Interviewer: What is the target?

Designer: Ribonuclease VapC from Hyphomicrobiales. The site is a largely helical surface, with a hydrophobic patch bordered by charged residues. All structures and binding outcomes here are computed, not measured.

Interviewer: The target sequence is: MIVIDTHILVWAMQDDPRLGAQARRVIDEITEKSRILISAITPWEIAMLVQKGRLALGDDVGRWIDSALALPGLDLAPIEPSIAVDSVRLPGAFHADPADRLIVATARHHRVPLMTADQAILGYGARGHLQVLSAD

The starting design, an 86-residue minibinder, is: MRDRREYDAELMEEWMDFMPPDAKRSLKRLAREFGVTMLFIYRIFFLIMLRRLREFERLPRREYRRFFRSVIREMERVLRRRRARR

Predicted structure:
């Protein structure tokens, strides 16, 4: 089981070349044999990116999100109170916005790797605060 | 009233259960052949099934094998057209 961040989800769902071949194989293995988690904050991030004109889905945002969450092997991880509290108490130096902190706290809560292309999160993982997988 | 994603997930589960094994294997083959994720393949499948839902709902079970094979062929055409544009 792994958590993927918002951009990994969008790239996998749209066949974006920024998602590398190794990351694609990991996603397919986990989709078949386990579950991929996305934080409940990820739908909000997608809606905000579309509203700001920074993401184009070619579809209504609500419809896009509903279809993604219907797919086999993909689950929404709710923001439990403990996850919300832990997101502001993350150990070590981690300079990230609230959404990234919630996603990291989600992966830490479930004790699973987080797949991301975000350099700050990858660096945080390299310092031993969670397991990370690159988007390569 | 009803949570949209629960309804869509129930539909997707039912369709996967009705799919013959050869059609399920074809989904994996298409992902490998076209270098896309299974999530991308599942989304294309889901969208085609939604568009053809009324057709599917009117079919007797004996026609399901032919129907899902036609869905796989439609998916393959979509993927080939997409690759040709890139």
């Amino acid at each position: 089981m792994i958590v993927i961040d918002t951009h990994i989800l969008v790239w996998a769902m749209q066949d974006d070349p920024r998602l590398g071949a190794q990351a694609r194989r990991v996603i397919d293995e986990i989709t078949e044999k386990s579950r991929i988690l996305i934080s409940a904050i990820t739908p909000w991030e997608i809606a905000m990116l579309v509203q700001k004109g920074r993401l184009a889905l070619g579809d209504d945002v609500g419809r896009w999100i509903d279809s993604a969450l219907a797919l086999p092997g993909l689950d929404l991880a709710p923001i439990e109170p403990s996850i919300a509290v832990d997101s502001v108490r993350l150990p070590g130096a981690f300079h990230a916005d609230p959404a990234d902190r919630l996603i990291v706290a989600t992966a830490r809560h479930h004790r699973v790797p987080l797949m991301t292309a975000d350099q700050a999160i990858l660096g945080y993982g390299a310092r031993g605060h969670l397991q990370v997988l690159s988007a390569d | 009233m009803r949570d949209r994603r629960e309804y869509d997930a129930e539909l997707m589960e039912e369709w996967m259960d009705f799919m013959p094994p050869d059609a399920k294997r074809s989904l994996k083959r298409l992902a490998r052949e076209f270098g896309v994720t299974m999530l991308f393949i599942y989304r294309i499948f889901f969208l085609i099934m939604l568009r053809r839902l009324r057709e599917f709902e009117r079919l007797p079970r004996r026609e399901y094998r032919r129907f899902f094979r036609s869905v796989i062929r439609e998916m393959e055409r979509v993927l080939r057209r997409r690759r040709a544009r890139r």

Where does the binder stand with tyrosine in place of Leu39 and tryptophan in place of Arg43?

Designer: Far behind the baseline in predicted binding. Both sit in the binder's third helix. Leu39 packs against the target's Ile27 and Leu71, while Arg43 lies against its Met13 and Trp64 and forms a salt bridge with Asp59. The variant has no reliable pose, perhaps because the rings are too bulky.

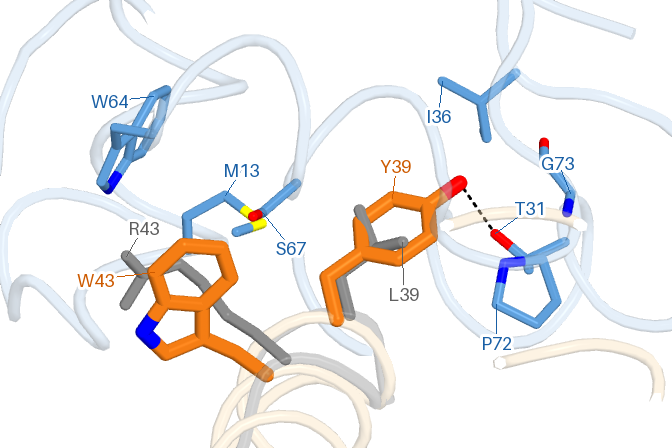
Tyr39 and Trp43 near the target's Met13, Trp64 and Pro72, with old side chains gray, new ones orange and target residues blue. Each close-up shows one of several predicted models, with close polar atoms joined by dashes; the text goes by what most predictions agree on, which may be fewer bonds.

Interviewer: Suppose it has histidine in place of Arg43 and tryptophan in place of Arg82. Is it a poorer binder?

Designer: Yes, a much poorer one, as modelled. His43 keeps the target's Met13 and hydrogen-bonds to Ser67, but loses Trp64 and Asp59. In the binder's fourth helix, Trp82 still touches the target's Asp15 but gives up arginine's salt bridge there and its hydrogen bond to the Gln14 backbone. Either loss could matter.

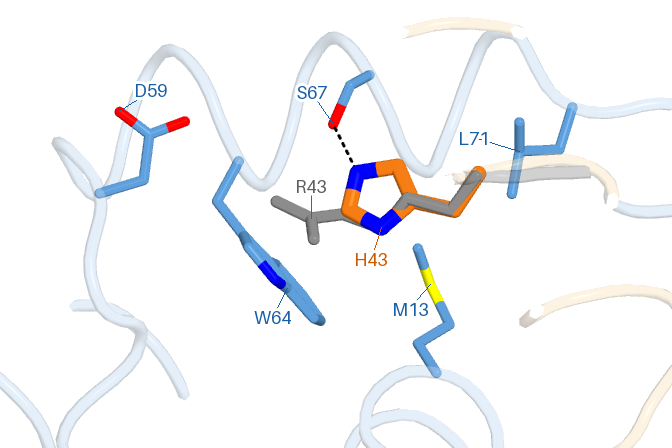
Histidine in place of Arg43, with the target's Met13, Asp59, Trp64 and Ser67.

Interviewer: Do isoleucine in place of Phe46 and phenylalanine in place of Arg82 strengthen binding?

Designer: No, predicted binding gets far weaker. Phe46, in the third helix, rests on the target's Ser67 and Ala70, which isoleucine only grazes. Phe82 meets the target's Asp15 but offers it no polar partner.

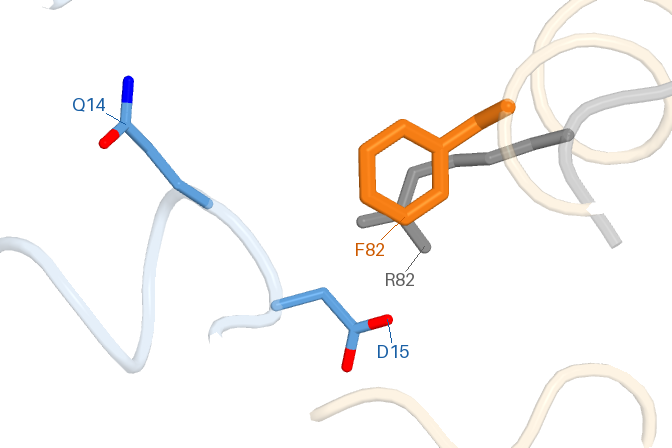
Phenylalanine in place of Arg82, with the target's Gln14 and Asp15.

Interviewer: Imagine asparagine in place of Asp8 and glutamate in place of Leu39. How does affinity compare?

Designer: It is predicted to be far lower, with no dependable pose. Asp8, in the first helix, hardly reaches the target, so I suspect Glu39, which would bury a charge among hydrophobic side chains.

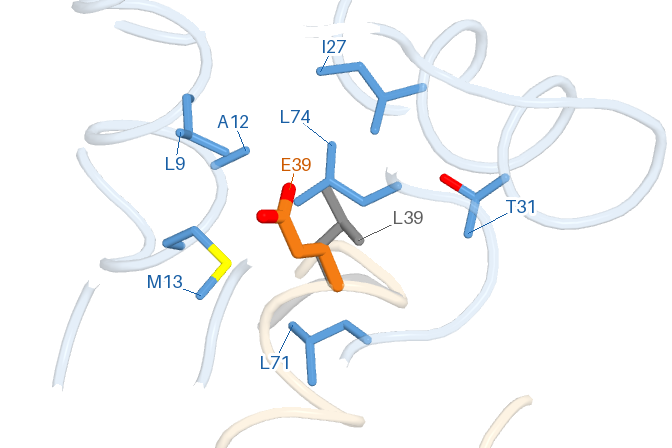
Glutamate in place of Leu39, laid onto the earlier pose, with the target's Met13, Ile27 and Leu71.

Interviewer: Do phenylalanine in place of Ala9 and valine in place of Arg43 weaken binding?

Designer: Yes, severely, in the prediction, and the pose is uncertain. Ala9 just brushes the target's Ala70, where a ring may not fit. Valine has neither arginine's reach nor its charge.

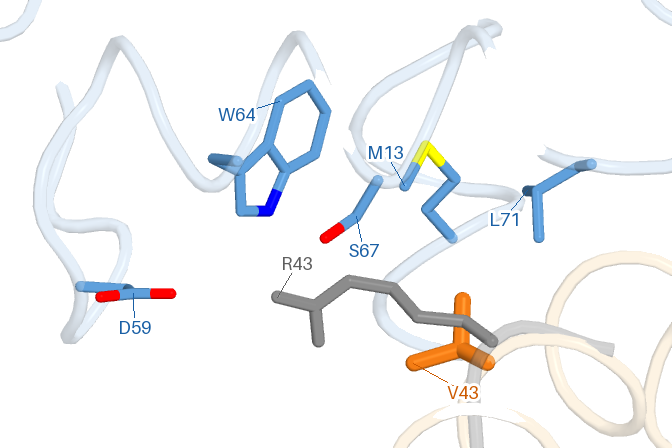
Valine in place of Arg43, with the target's Met13, Asp59 and Trp64.

Interviewer: What is the verdict on leucine in place of Ala9 and glutamine in place of Leu39?

Designer: Very unfavourable for predicted binding, again without a trustworthy pose. Glutamine is uncharged but still polar, probably a poor match for the target's Ile27 and Leu71. Leu9 may contribute too.

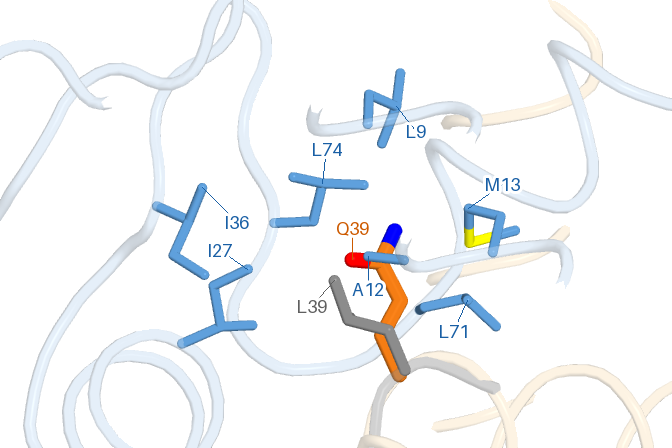
Glutamine in place of Leu39, laid onto the earlier pose, with the target's Ile27, Leu71 and Leu74.

Interviewer: Where do histidine in place of Leu39 and methionine in place of Phe46 leave it?

Designer: Far behind in the prediction, with no settled pose. Every replacement of Leu39 so far fares this way, suggesting that the patch prefers an aliphatic side chain, though each comes with another mutation.

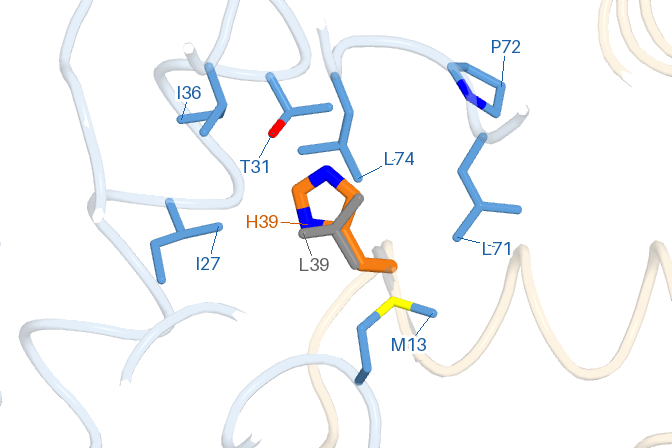
Histidine in place of Leu39, with the target's Met13, Ile27 and Leu71.

Interviewer: Would leucine in place of Met12 and isoleucine in place of Thr37 make it poorer?

Designer: Yes, much poorer, as computed, and its placement is unreliable. The binder's Met12 lies against the target's Pro72. Thr37, in the loop before the third helix, hydrogen-bonds to the target's Ala12 backbone, which isoleucine's side chain cannot do.

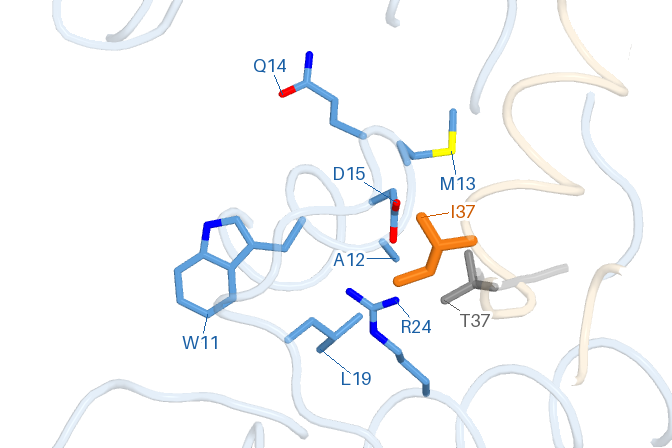
Isoleucine in place of Thr37, laid onto the earlier pose, with the target's Ala12 and Arg24.

Interviewer: Do asparagine in place of Asp8 and leucine in place of Phe46 strengthen binding?

Designer: Yes, predicted binding strengthens, and both mutations enter the baseline. Leu46 keeps the target's Ser67 and trades Ala70 for Leu71, while the binder's Leu39 gains the target's Met13. Asn8 remains marginal, though it removes a negative charge near the target's Asp66. Better hydrophobic fit is plausible, but neither mutation is tested alone.

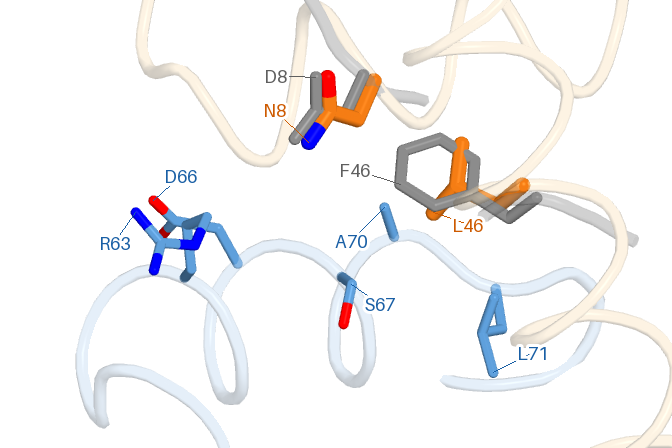
Leucine in place of Phe46 and asparagine in place of Asp8, with the target's Asp66, Ser67, Ala70 and Leu71.

Interviewer: How does affinity compare with alanine in place of Leu46 and methionine in place of Arg86?

Designer: It is expected to be lower. Alanine falls short of the target's Ser67 and Leu71. At the binder's tail, Met86 loses arginine's salt bridge and hydrogen bond to the target's Asp15.

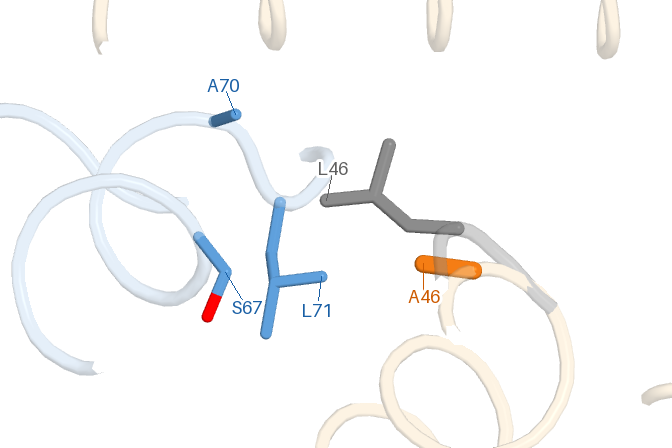
Alanine in place of Leu46, with the target's Ser67, Ala70 and Leu71.

Interviewer: Do lysine in place of Arg4 and valine in place of Thr37 weaken binding?

Designer: Yes, sharply, as modelled, leaving no credible pose. The binder's Arg4 pairs with the target's Asp66, and lysine keeps that charge. Valine has threonine's shape without its hydroxyl, so I suspect the missing bond to the target's Ala12.

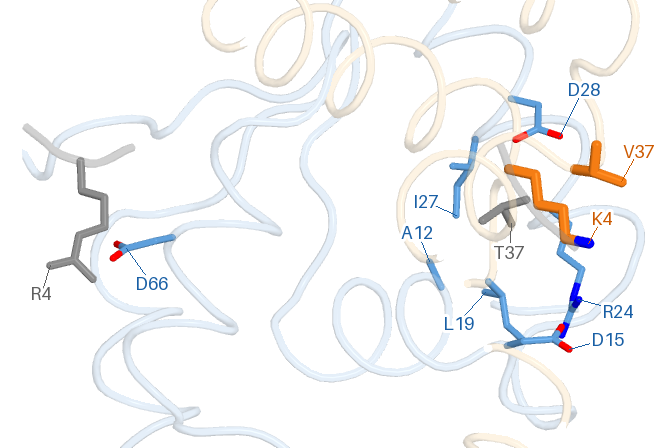
Lys4 and Val37, laid onto the earlier pose, with the target's Ala12, Arg24 and Asp66.

Interviewer: What is the verdict on leucine in place of Phe45 and histidine in place of Arg82?

Designer: Favourable; predicted binding goes up, and both join the baseline. His82 gives up the salt bridge and the bond to the target's Gln14, but packs against and hydrogen-bonds to Asp15, a bond that neither Trp82 nor Phe82 makes. Position 45 has no lasting target contact either way, yet could act through the binder's fold, so credit is uncertain.

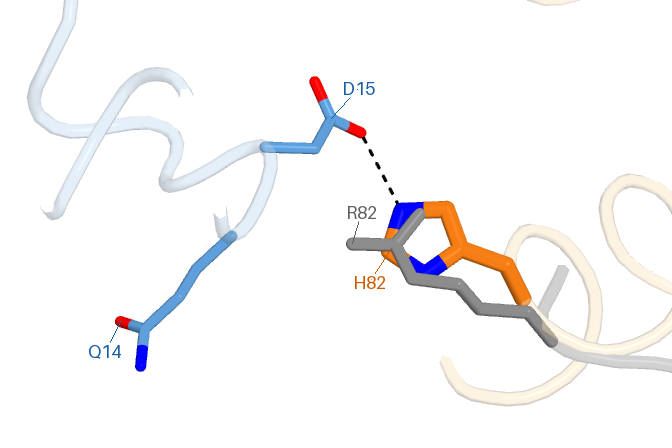
Histidine in place of Arg82, with the target's Gln14 and Asp15.

Interviewer: Where does it stand with phenylalanine in place of Tyr42 and arginine in place of Leu47?

Designer: Behind the baseline, by prediction. In the third helix, Phe42 keeps the target's Pro72 and adds Leu71, while Arg47 loses leucine's faint touch on Ser67. The binder's Leu39 slips off the target's Met13 and Leu74, and Leu46 off Leu71, which may explain the drop.

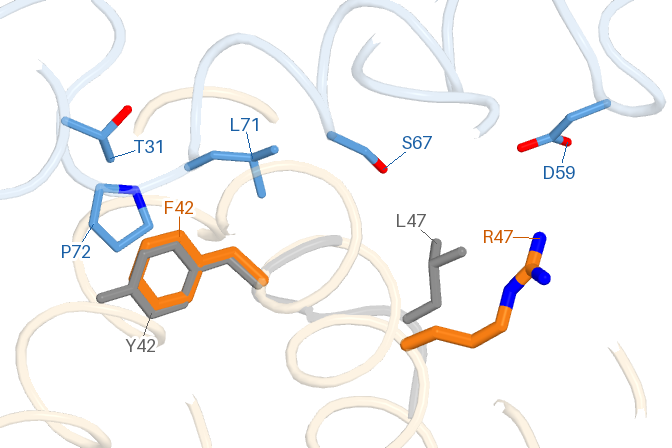
Phe42 and Arg47, with the target's Ser67, Leu71 and Pro72.

Interviewer: Would arginine in place of Phe18 and aspartate in place of Glu76 make it poorer?

Designer: No, about as good as before in the prediction, so the baseline stays. Neither position, in the first and fourth helices respectively, holds the target before or after.

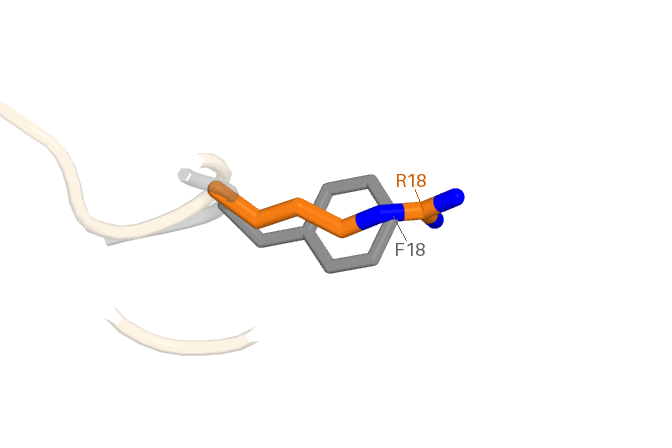
Arginine in place of Phe18, with no target residue close enough to draw.

Interviewer: Does arginine in place of Phe18 strengthen binding alongside phenylalanine in place of Tyr42?

Designer: No, predicted binding stays about the same, and neither is kept. Phe42 rests on the target's Pro72 as tyrosine does, so the hydroxyl seems dispensable. That points to Arg47 in the earlier step with Phe42.

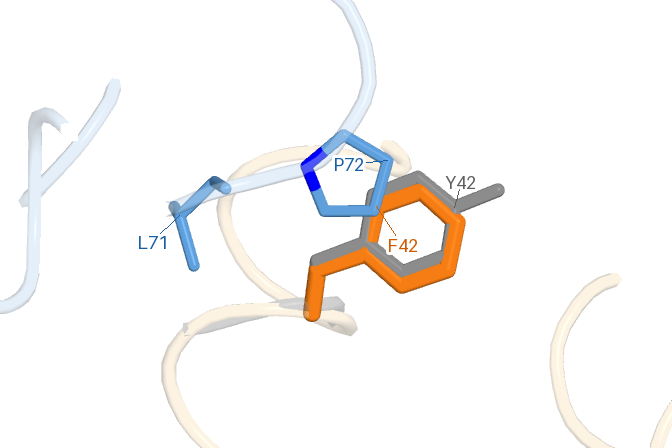
Phenylalanine in place of Tyr42, with the target's Leu71 and Pro72.

Interviewer: Imagine tyrosine in place of Phe40 and glutamine in place of Tyr42. How does affinity compare?

Designer: Computed affinity is lower. Tyr40 still covers the target's Met13, Gln14 and Asp15, and Gln42 still meets Pro72. However, the binder's Arg43 loses its packing on Met13, and His82 on Asp15. The contacts don't show which mutation is responsible.

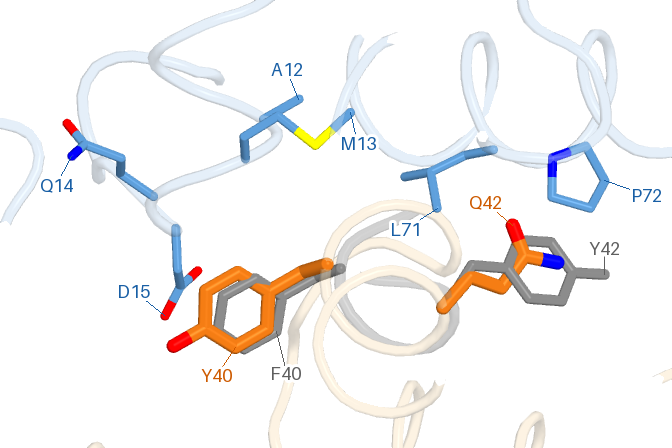
Tyr40 and Gln42, with the target's Met13, Gln14, Asp15 and Pro72.

Interviewer: Do arginine in place of Ala9 and methionine in place of Lys28 weaken binding?

Designer: Yes, the prediction says so. Arg9 adds a hydrogen bond to the target's Leu69 backbone, and position 28, in the second helix, only skims the target's Glu32 either way. The binder's Leu39 gains the target's Leu71 but loses Met13, Thr31 and Leu74, perhaps outweighing the new bond.

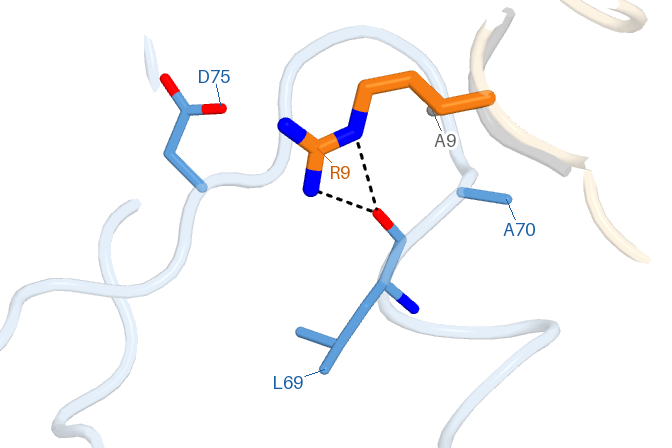
Arginine in place of Ala9, with the target's Leu69 and Ala70.

Interviewer: What is the verdict on leucine in place of Phe40 and valine in place of Leu46?

Designer: Strongly unfavourable for predicted binding. Both smaller side chains barely reach the target, and the binder's Leu39 again loses the target's Met13, Thr31 and Leu74. The third helix probably sits less snugly.

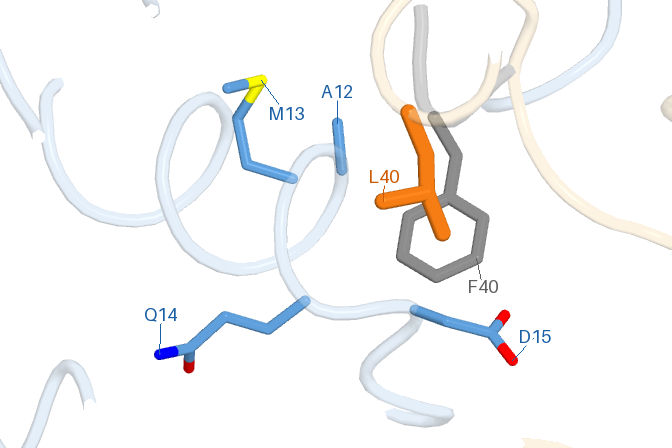
Leucine in place of Phe40, with the target's Met13, Gln14 and Asp15.

Interviewer: Which design is best overall?

Designer: The one carrying Asn8, Leu45, Leu46 and His82. It has a confidently modelled interface and is predicted to bind far better than the start.

Its sequence is: MRDRREYNAELMEEWMDFMPPDAKRSLKRLAREFGVTMLFIYRILLLIMLRRLREFERLPRREYRRFFRSVIREMERVLRRHRARR

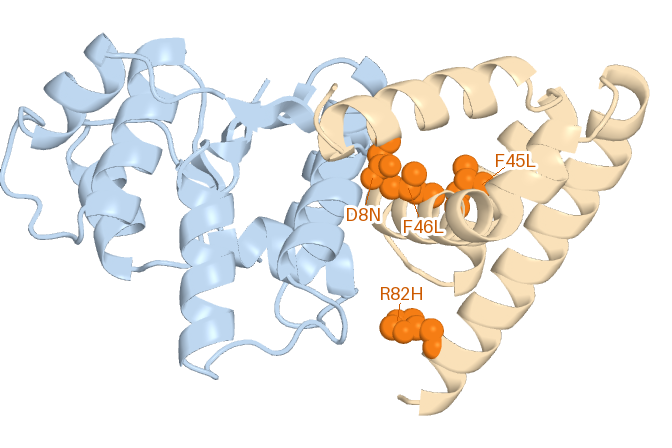
The final complex, with the target pale blue, the binder pale orange and mutated side chains as orange spheres.

Interviewer: What does this target want from a binder?

Designer: With mutations always paired, individual preferences are inferences, but the predictions favor a closely fitted third helix. That means leucine at 39 against the target's Met13, Ile27, Thr31 and Leu74, phenylalanine at 40 over Met13 to Asp15, an aromatic ring at 42 on Pro72, arginine at 43 along Met13 and Trp64, and leucine at 46 on Ser67 and Leu71.

Around that core, they favor a small residue at 9, histidine at 82 bonding to the target's Asp15, and threonine at 37, although its bond to the target's Ala12 is not retained in the final model. They disfavor polar or bulky residues at 39, replacing Arg43, short or beta-branched side chains at 46, and new peripheral contacts that come at the expense of the central packing.